Client: The target is thioredoxin from Micrococcales: MTAKATTSATFEQDVLQADGPVLVDFWAEWCGPCRMVSPVLDEIAAENPDKITVLKLNVDENPDLAMKYQITSIPAMKVFDKGEVKTSIIGAKPKFALEQDLADYLK

The starting design is a minibinder of 88 residues: MSREEALKIVREIGEYVFEQTGKPNELKLDNKEVLESLIDLARKFMEAKSKEEEEKPLEEIQKLFDKHGISPNVYFMARIVLLQYKRR

Structure prediction before any mutation:
Amino acid sequence: MTAKATTSATFEQDVLQADGPVLVDFWAEWCGPCRMVSPVLDEIAAENPDKITVLKLNVDENPDLAMKYQITSIPAMKVFDKGEVKTSIIGAKPKFALEQDLADYLK
Amino acid sequence: MSREEALKIVREIGEYVFEQTGKPNELKLDNKEVLESLIDLARKFMEAKSKEEEEKPLEEIQKLFDKHGISPNVYFMARIVLLQYKRR
């Protein structure tokens, strides 16, 4: 299953006011490695449905959020919990490395 | 759009790059070819009438940056500033 998109219009509700941890996947159409990371994140979310939500944010369509959260390269992922960034992950990684980075949320 | 307006956008790209990297001159605006080409390409980007027309100036900025050893991260930051200007 493909993760749901979030945008500047929905980010407050989808991410900042969410009841649990949300991983936001910052991506763009021109980013080849982003297309490799996205299905891995979908798998992790599907395997851990009550532990973490994965949402996708297109930086070309939402440059204001890319600037606000200081995204300077993609793929980039940020885990939000209780309205705050708790974890930042930069670059494409295999599933086991992403799971290690996310271990605190997947327990 | 005027050269002065495009230059303002180019300088804001430079300010953003400096804010994010802490390093002066990552955009290499002291190189006249870089400065003048980026002004022209920013103008073309802002004057584009569709997302399809925006792609060519952005690709040319990427080629300009590659030619002058300006990092892909700086290109990403330039792209984001340009998009923010155009999308508000």

Where do they meet?

Consultant: The site includes the target's helical residues P63, D64, A66 and M67, and its loop residues W30, V59 to E61, and Q70 to I74. The binder's helix 4 makes most of the contacts, with others from helices 1 and 3. None of these binders has been made or assayed, so structures and outcomes alike are computed. Each trial mutates the incumbent, the best design so far, and is compared with it.

Client: The binder's M77, in helix 4, rests against target T72. What does M77Q do?

Consultant: It is predicted to bind far worse, and no reliable pose emerges. A polar amide may be a poor substitute for methionine's nonpolar surface.

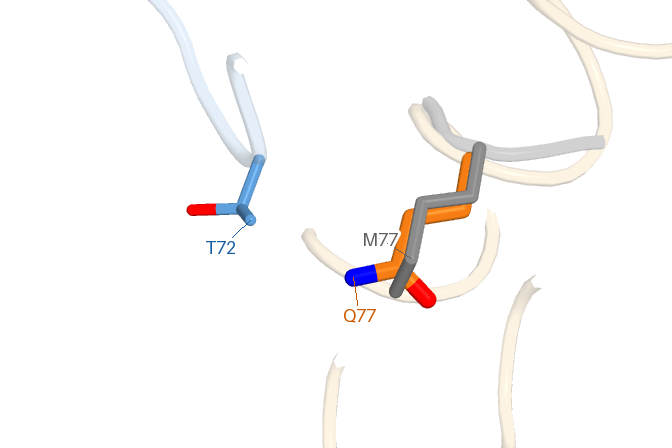
M77Q beside target T72, with the old side chain gray, the new one orange and the target blue. Each close-up shows one of several predicted models, with close polar atoms joined by dashes; a bond that most other predictions lack is treated as absent in the text.

Client: And M77S, at that same contact?

Consultant: This is computed to be unfavorable, though less severely. Serine makes no lasting contact with the target. Both results suggest that T72 suits a long, nonpolar neighbor, so M77 stays.

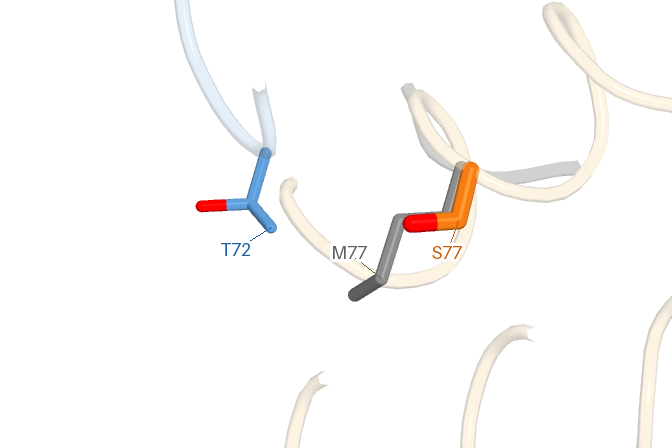
M77S with target T72.

Client: The binder's Q84, in helix 4, touches target P63, D64 and M67 and hydrogen-bonds to the D64 backbone. What about Q84A?

Consultant: It is predicted to bind better and becomes the incumbent. Alanine keeps only P63, while the binder's V81 now reaches target M67. A smaller side chain may let the helices settle together, outweighing the lost hydrogen bond.

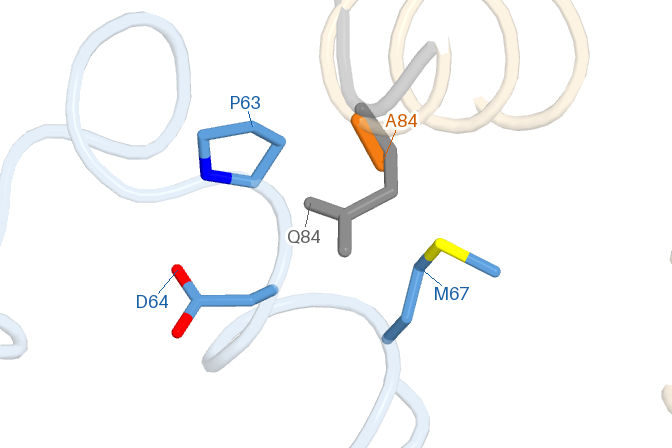
Q84A with target P63, D64 and M67.

Client: Binder K51, in helix 3, forms a salt bridge with target E61, and I80, in helix 4, nestles among target V59, P63, A66 and M67. How does K51M/I80F fare?

Consultant: The pair is computed to be strongly unfavorable and is dropped. No dependable pose is found. The ring may crowd a snug space, and methionine cannot form the salt bridge, but the trial does not separate these effects.

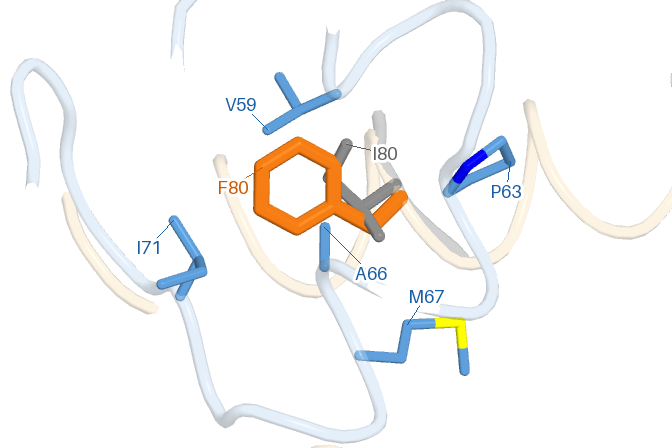
I80F with target V59, P63, A66, M67 and I71.

Client: The binder's F76, in helix 4, spans target W30, V59 and I71 through I74. What happens with F76T?

Consultant: Predicted binding is about the same, so F76 stays. Threonine retains W30, T72 and S73. Binder Y16 gains a hydrogen bond to the target's I71 backbone, and binder Y75 meets W30. Binder I80 trades V59 and P63 for I71, and V81 leaves M67. This rearrangement may compensate for the missing ring.

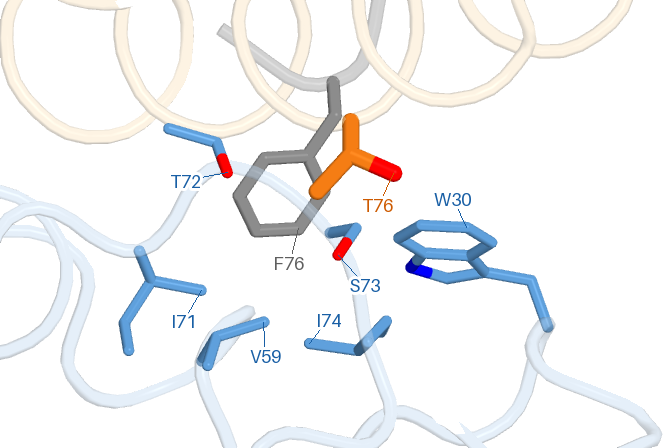
F76T with target W30, V59, I71, T72, S73 and I74.

Client: Neither L38, in the binder's helix 2, nor R87, in helix 4, keeps in contact with the target. What of L38F/R87Q?

Consultant: Together they are predicted to bind better, and both carry forward. F38 stays off the interface, while Q87 hydrogen-bonds to the backbone of target E61 and lies against P63. The binder's K51 loses its salt bridge. Glutamine's new contacts are a plausible cause, but neither mutation is tried alone.

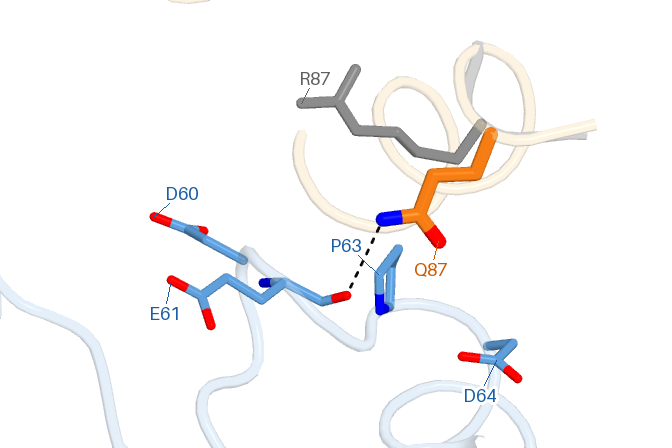
R87Q with target D60, E61, P63 and D64.

Client: Back to the binder's F76, with its spread from target W30 to I74. What does F76I give?

Consultant: It is computed to be very unfavorable. Isoleucine only grazes W30, T72, S73 and I74, and binder I80 loses target V59. Lost ring area alone cannot explain this, since threonine is tolerated in an earlier incumbent. Perhaps the difference is that isoleucine gains no compensating contacts.

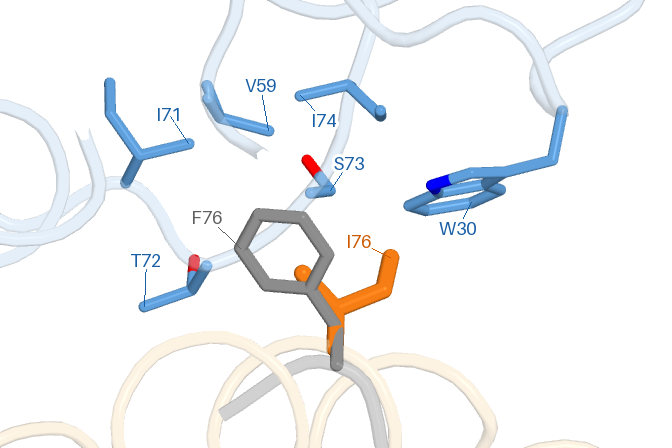
F76I with target W30, V59, I71, T72, S73 and I74.

Client: Binder N73, in helix 4, just brushes target T72 and S73. How about N73Y?

Consultant: That variant is predicted to bind worse, so N73 remains. Tyrosine does lean on S73, but a bulky ring may fit poorly beside this polar stretch of loop.

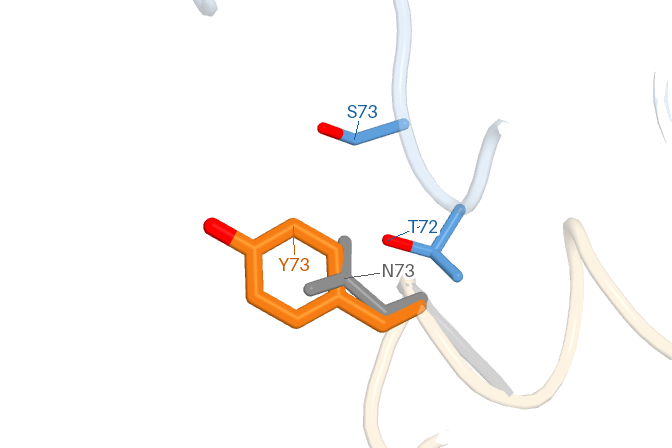
N73Y with target T72 and S73.

Client: The binder's R79, in helix 4, lies against target W30 and forms a salt bridge with D60. And R79Q?

Consultant: It is predicted to bind much worse. Glutamine hydrogen-bonds to D60 but loses both the charge pairing and W30. Arginine probably suits this spot because its long, positive side chain can serve an acid and an aromatic ring at once.

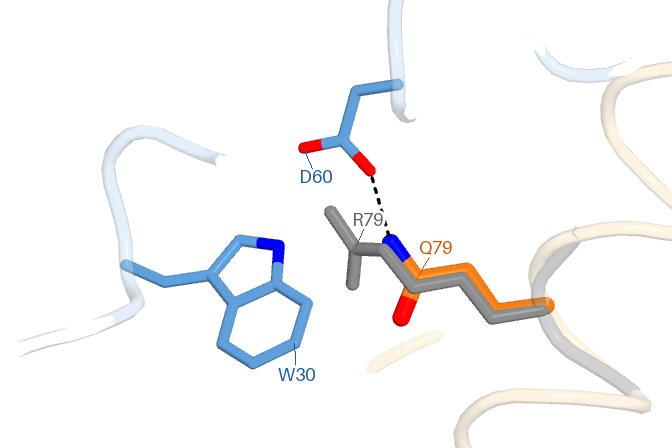
R79Q with target W30 and D60.

Client: Binder E47, in helix 2, has no persistent target contact. What does E47D do?

Consultant: It is computed to be roughly neutral and is not kept. Aspartate preserves the charge and also stays clear of the target.

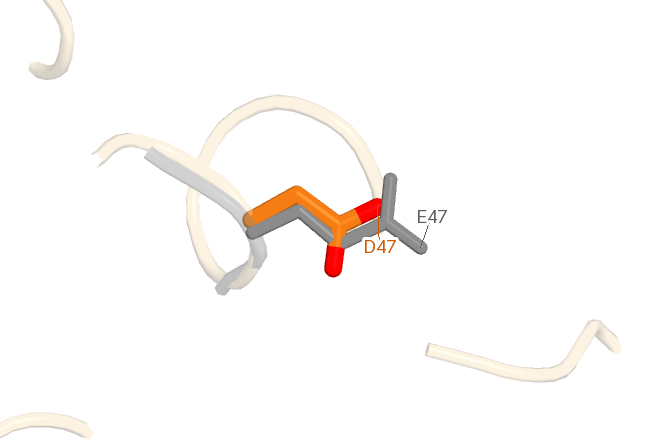
E47D, with no target residue near enough to draw.

Client: R11, in the binder's helix 1, is also off the interface. What about R11E?

Consultant: Predicted binding hardly changes, and the incumbent stands. E11 makes no contact. Elsewhere, binder Y16 and N73 hydrogen-bond to the backbones of target I71 and T72, respectively, while binder E55 comes near the like-charged target D60. These shifts may offset one another.

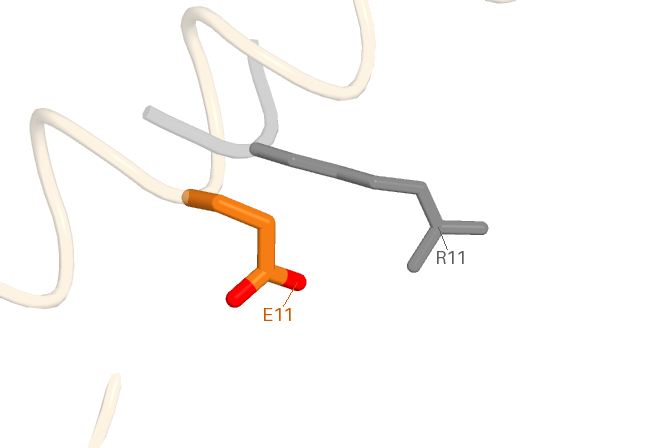
R11E, with no target residue close enough to show.

Client: And Q62E, where the binder's glutamine in helix 3 has no regular contact with the target?

Consultant: It is predicted to bind about equally well and is left behind. Glutamate makes no contact either, so the added charge probably matters little.

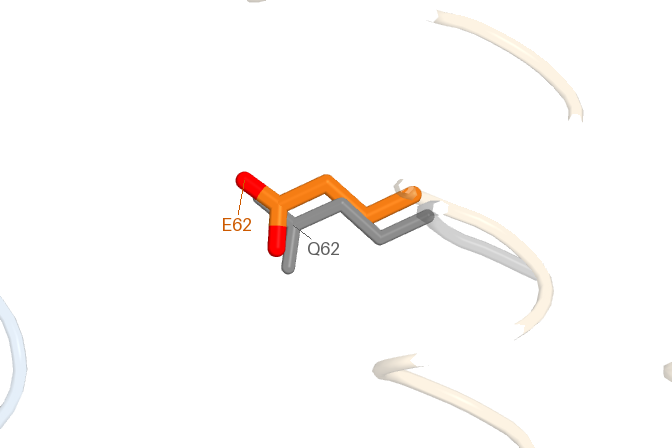
Q62E, with no target residue within drawing range.

Client: The binder's V81, in helix 4, touches target M67. How does V81F fare?

Consultant: The mutation is computed to be favorable and joins the incumbent. Phenylalanine has the same partner, M67. Its broad ring likely covers more of the methionine, whose sulfur often sits well against aromatics.

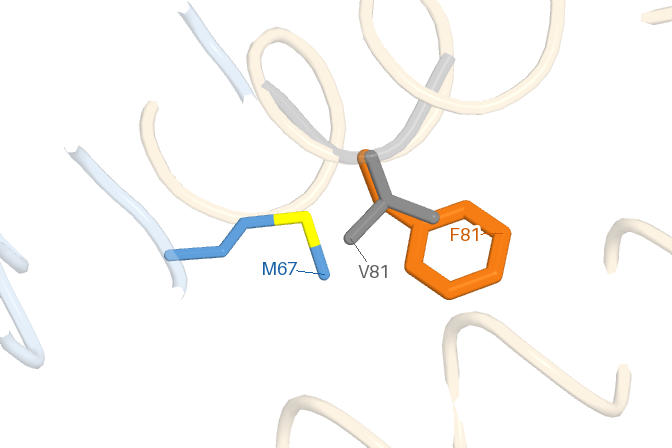
V81F with target M67.

Client: Binder L83, in helix 4, sits against target D60 and P63. What happens with L83K?

Consultant: The computed effect is about neutral, so leucine stays. Lysine keeps both contacts without forming a salt bridge. Its hydrocarbon stem may stand in for leucine.

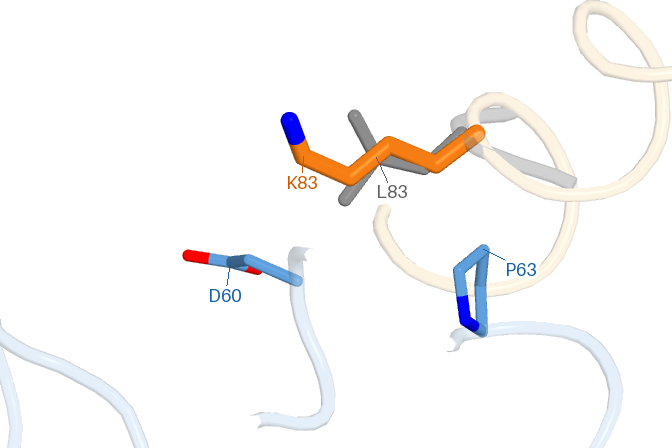
L83K with target D60 and P63.

Client: And L83Y, against those same two residues?

Consultant: It is predicted to bind far worse. Tyrosine still touches both, and binder K51 even regains its salt bridge with target E61, so the contacts do not explain the drop. A rigid ring may fit less easily than leucine or lysine.

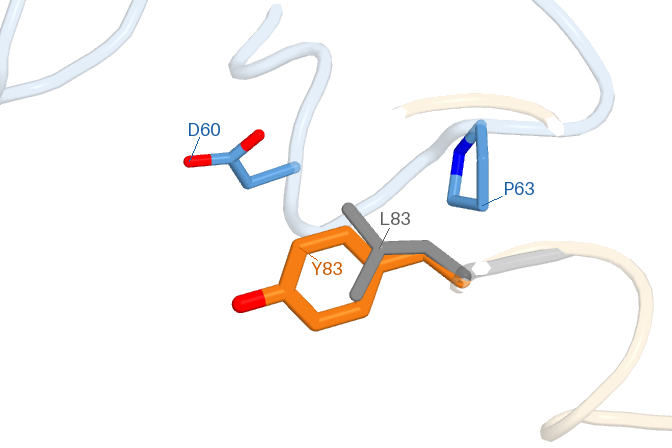
L83Y with target D60 and P63.

Client: The binder's Y16, in helix 1, rests on target M67. What about Y16I?

Consultant: This is computed to be unfavorable and is not kept. Isoleucine scarcely reaches M67, which suggests that the ring's length and flat face matter.

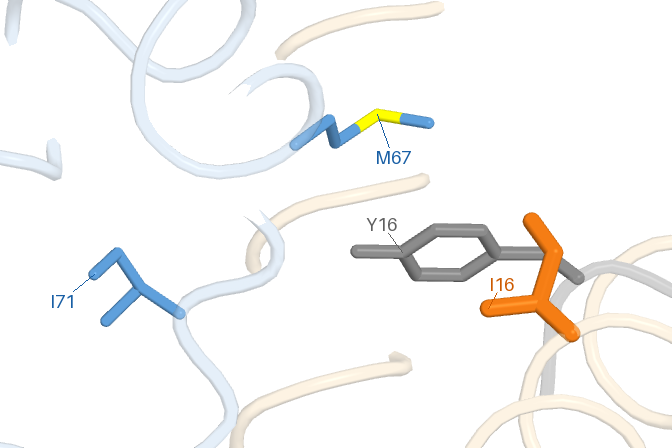
Y16I with target M67 and I71.

Client: Which design comes out best overall?

Consultant: The one carrying L38F/V81F/Q84A/R87Q. It is predicted to bind far better than the start, with a confidently modelled interface. Its sequence is: MSREEALKIVREIGEYVFEQTGKPNELKLDNKEVLESFIDLARKFMEAKSKEEEEKPLEEIQKLFDKHGISPNVYFMARIFLLAYKQR

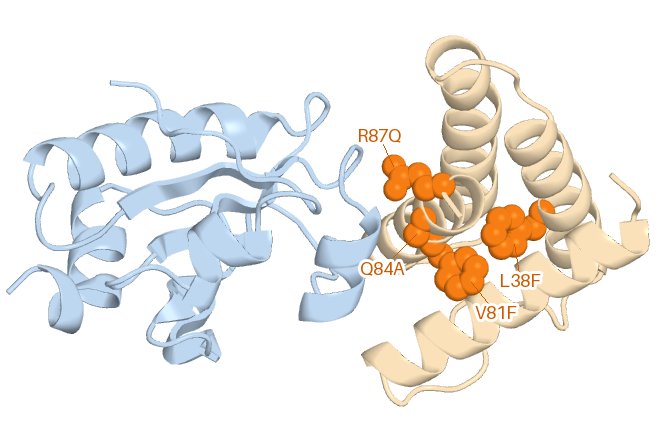
The final complex, with the target pale blue, the binder pale orange and side chains that differ from the start as orange spheres.

Client: So what does this target want from a binder?

Consultant: The predictions favor an interface carried by helix 4. They favor arginine at binder position 79 for target W30 and D60, methionine at 77 against T72, and aromatics at 16 and 81 around M67. Phenylalanine at 76 covers the loops broadly, although threonine is tolerated there. Near target P63, they favor a small residue at 84 and leucine or lysine at 83. Isoleucine at 80 and glutamine at 87 also look suitable, though those positions are only changed in pairs.

The predictions argue against glutamine or serine at 77, glutamine at 79, isoleucine at 16 or 76, and tyrosine at 73 or 83. The K51M/I80F pair is also disfavored. The mutations at 11, 47 and 62, away from the interface, make little predicted difference.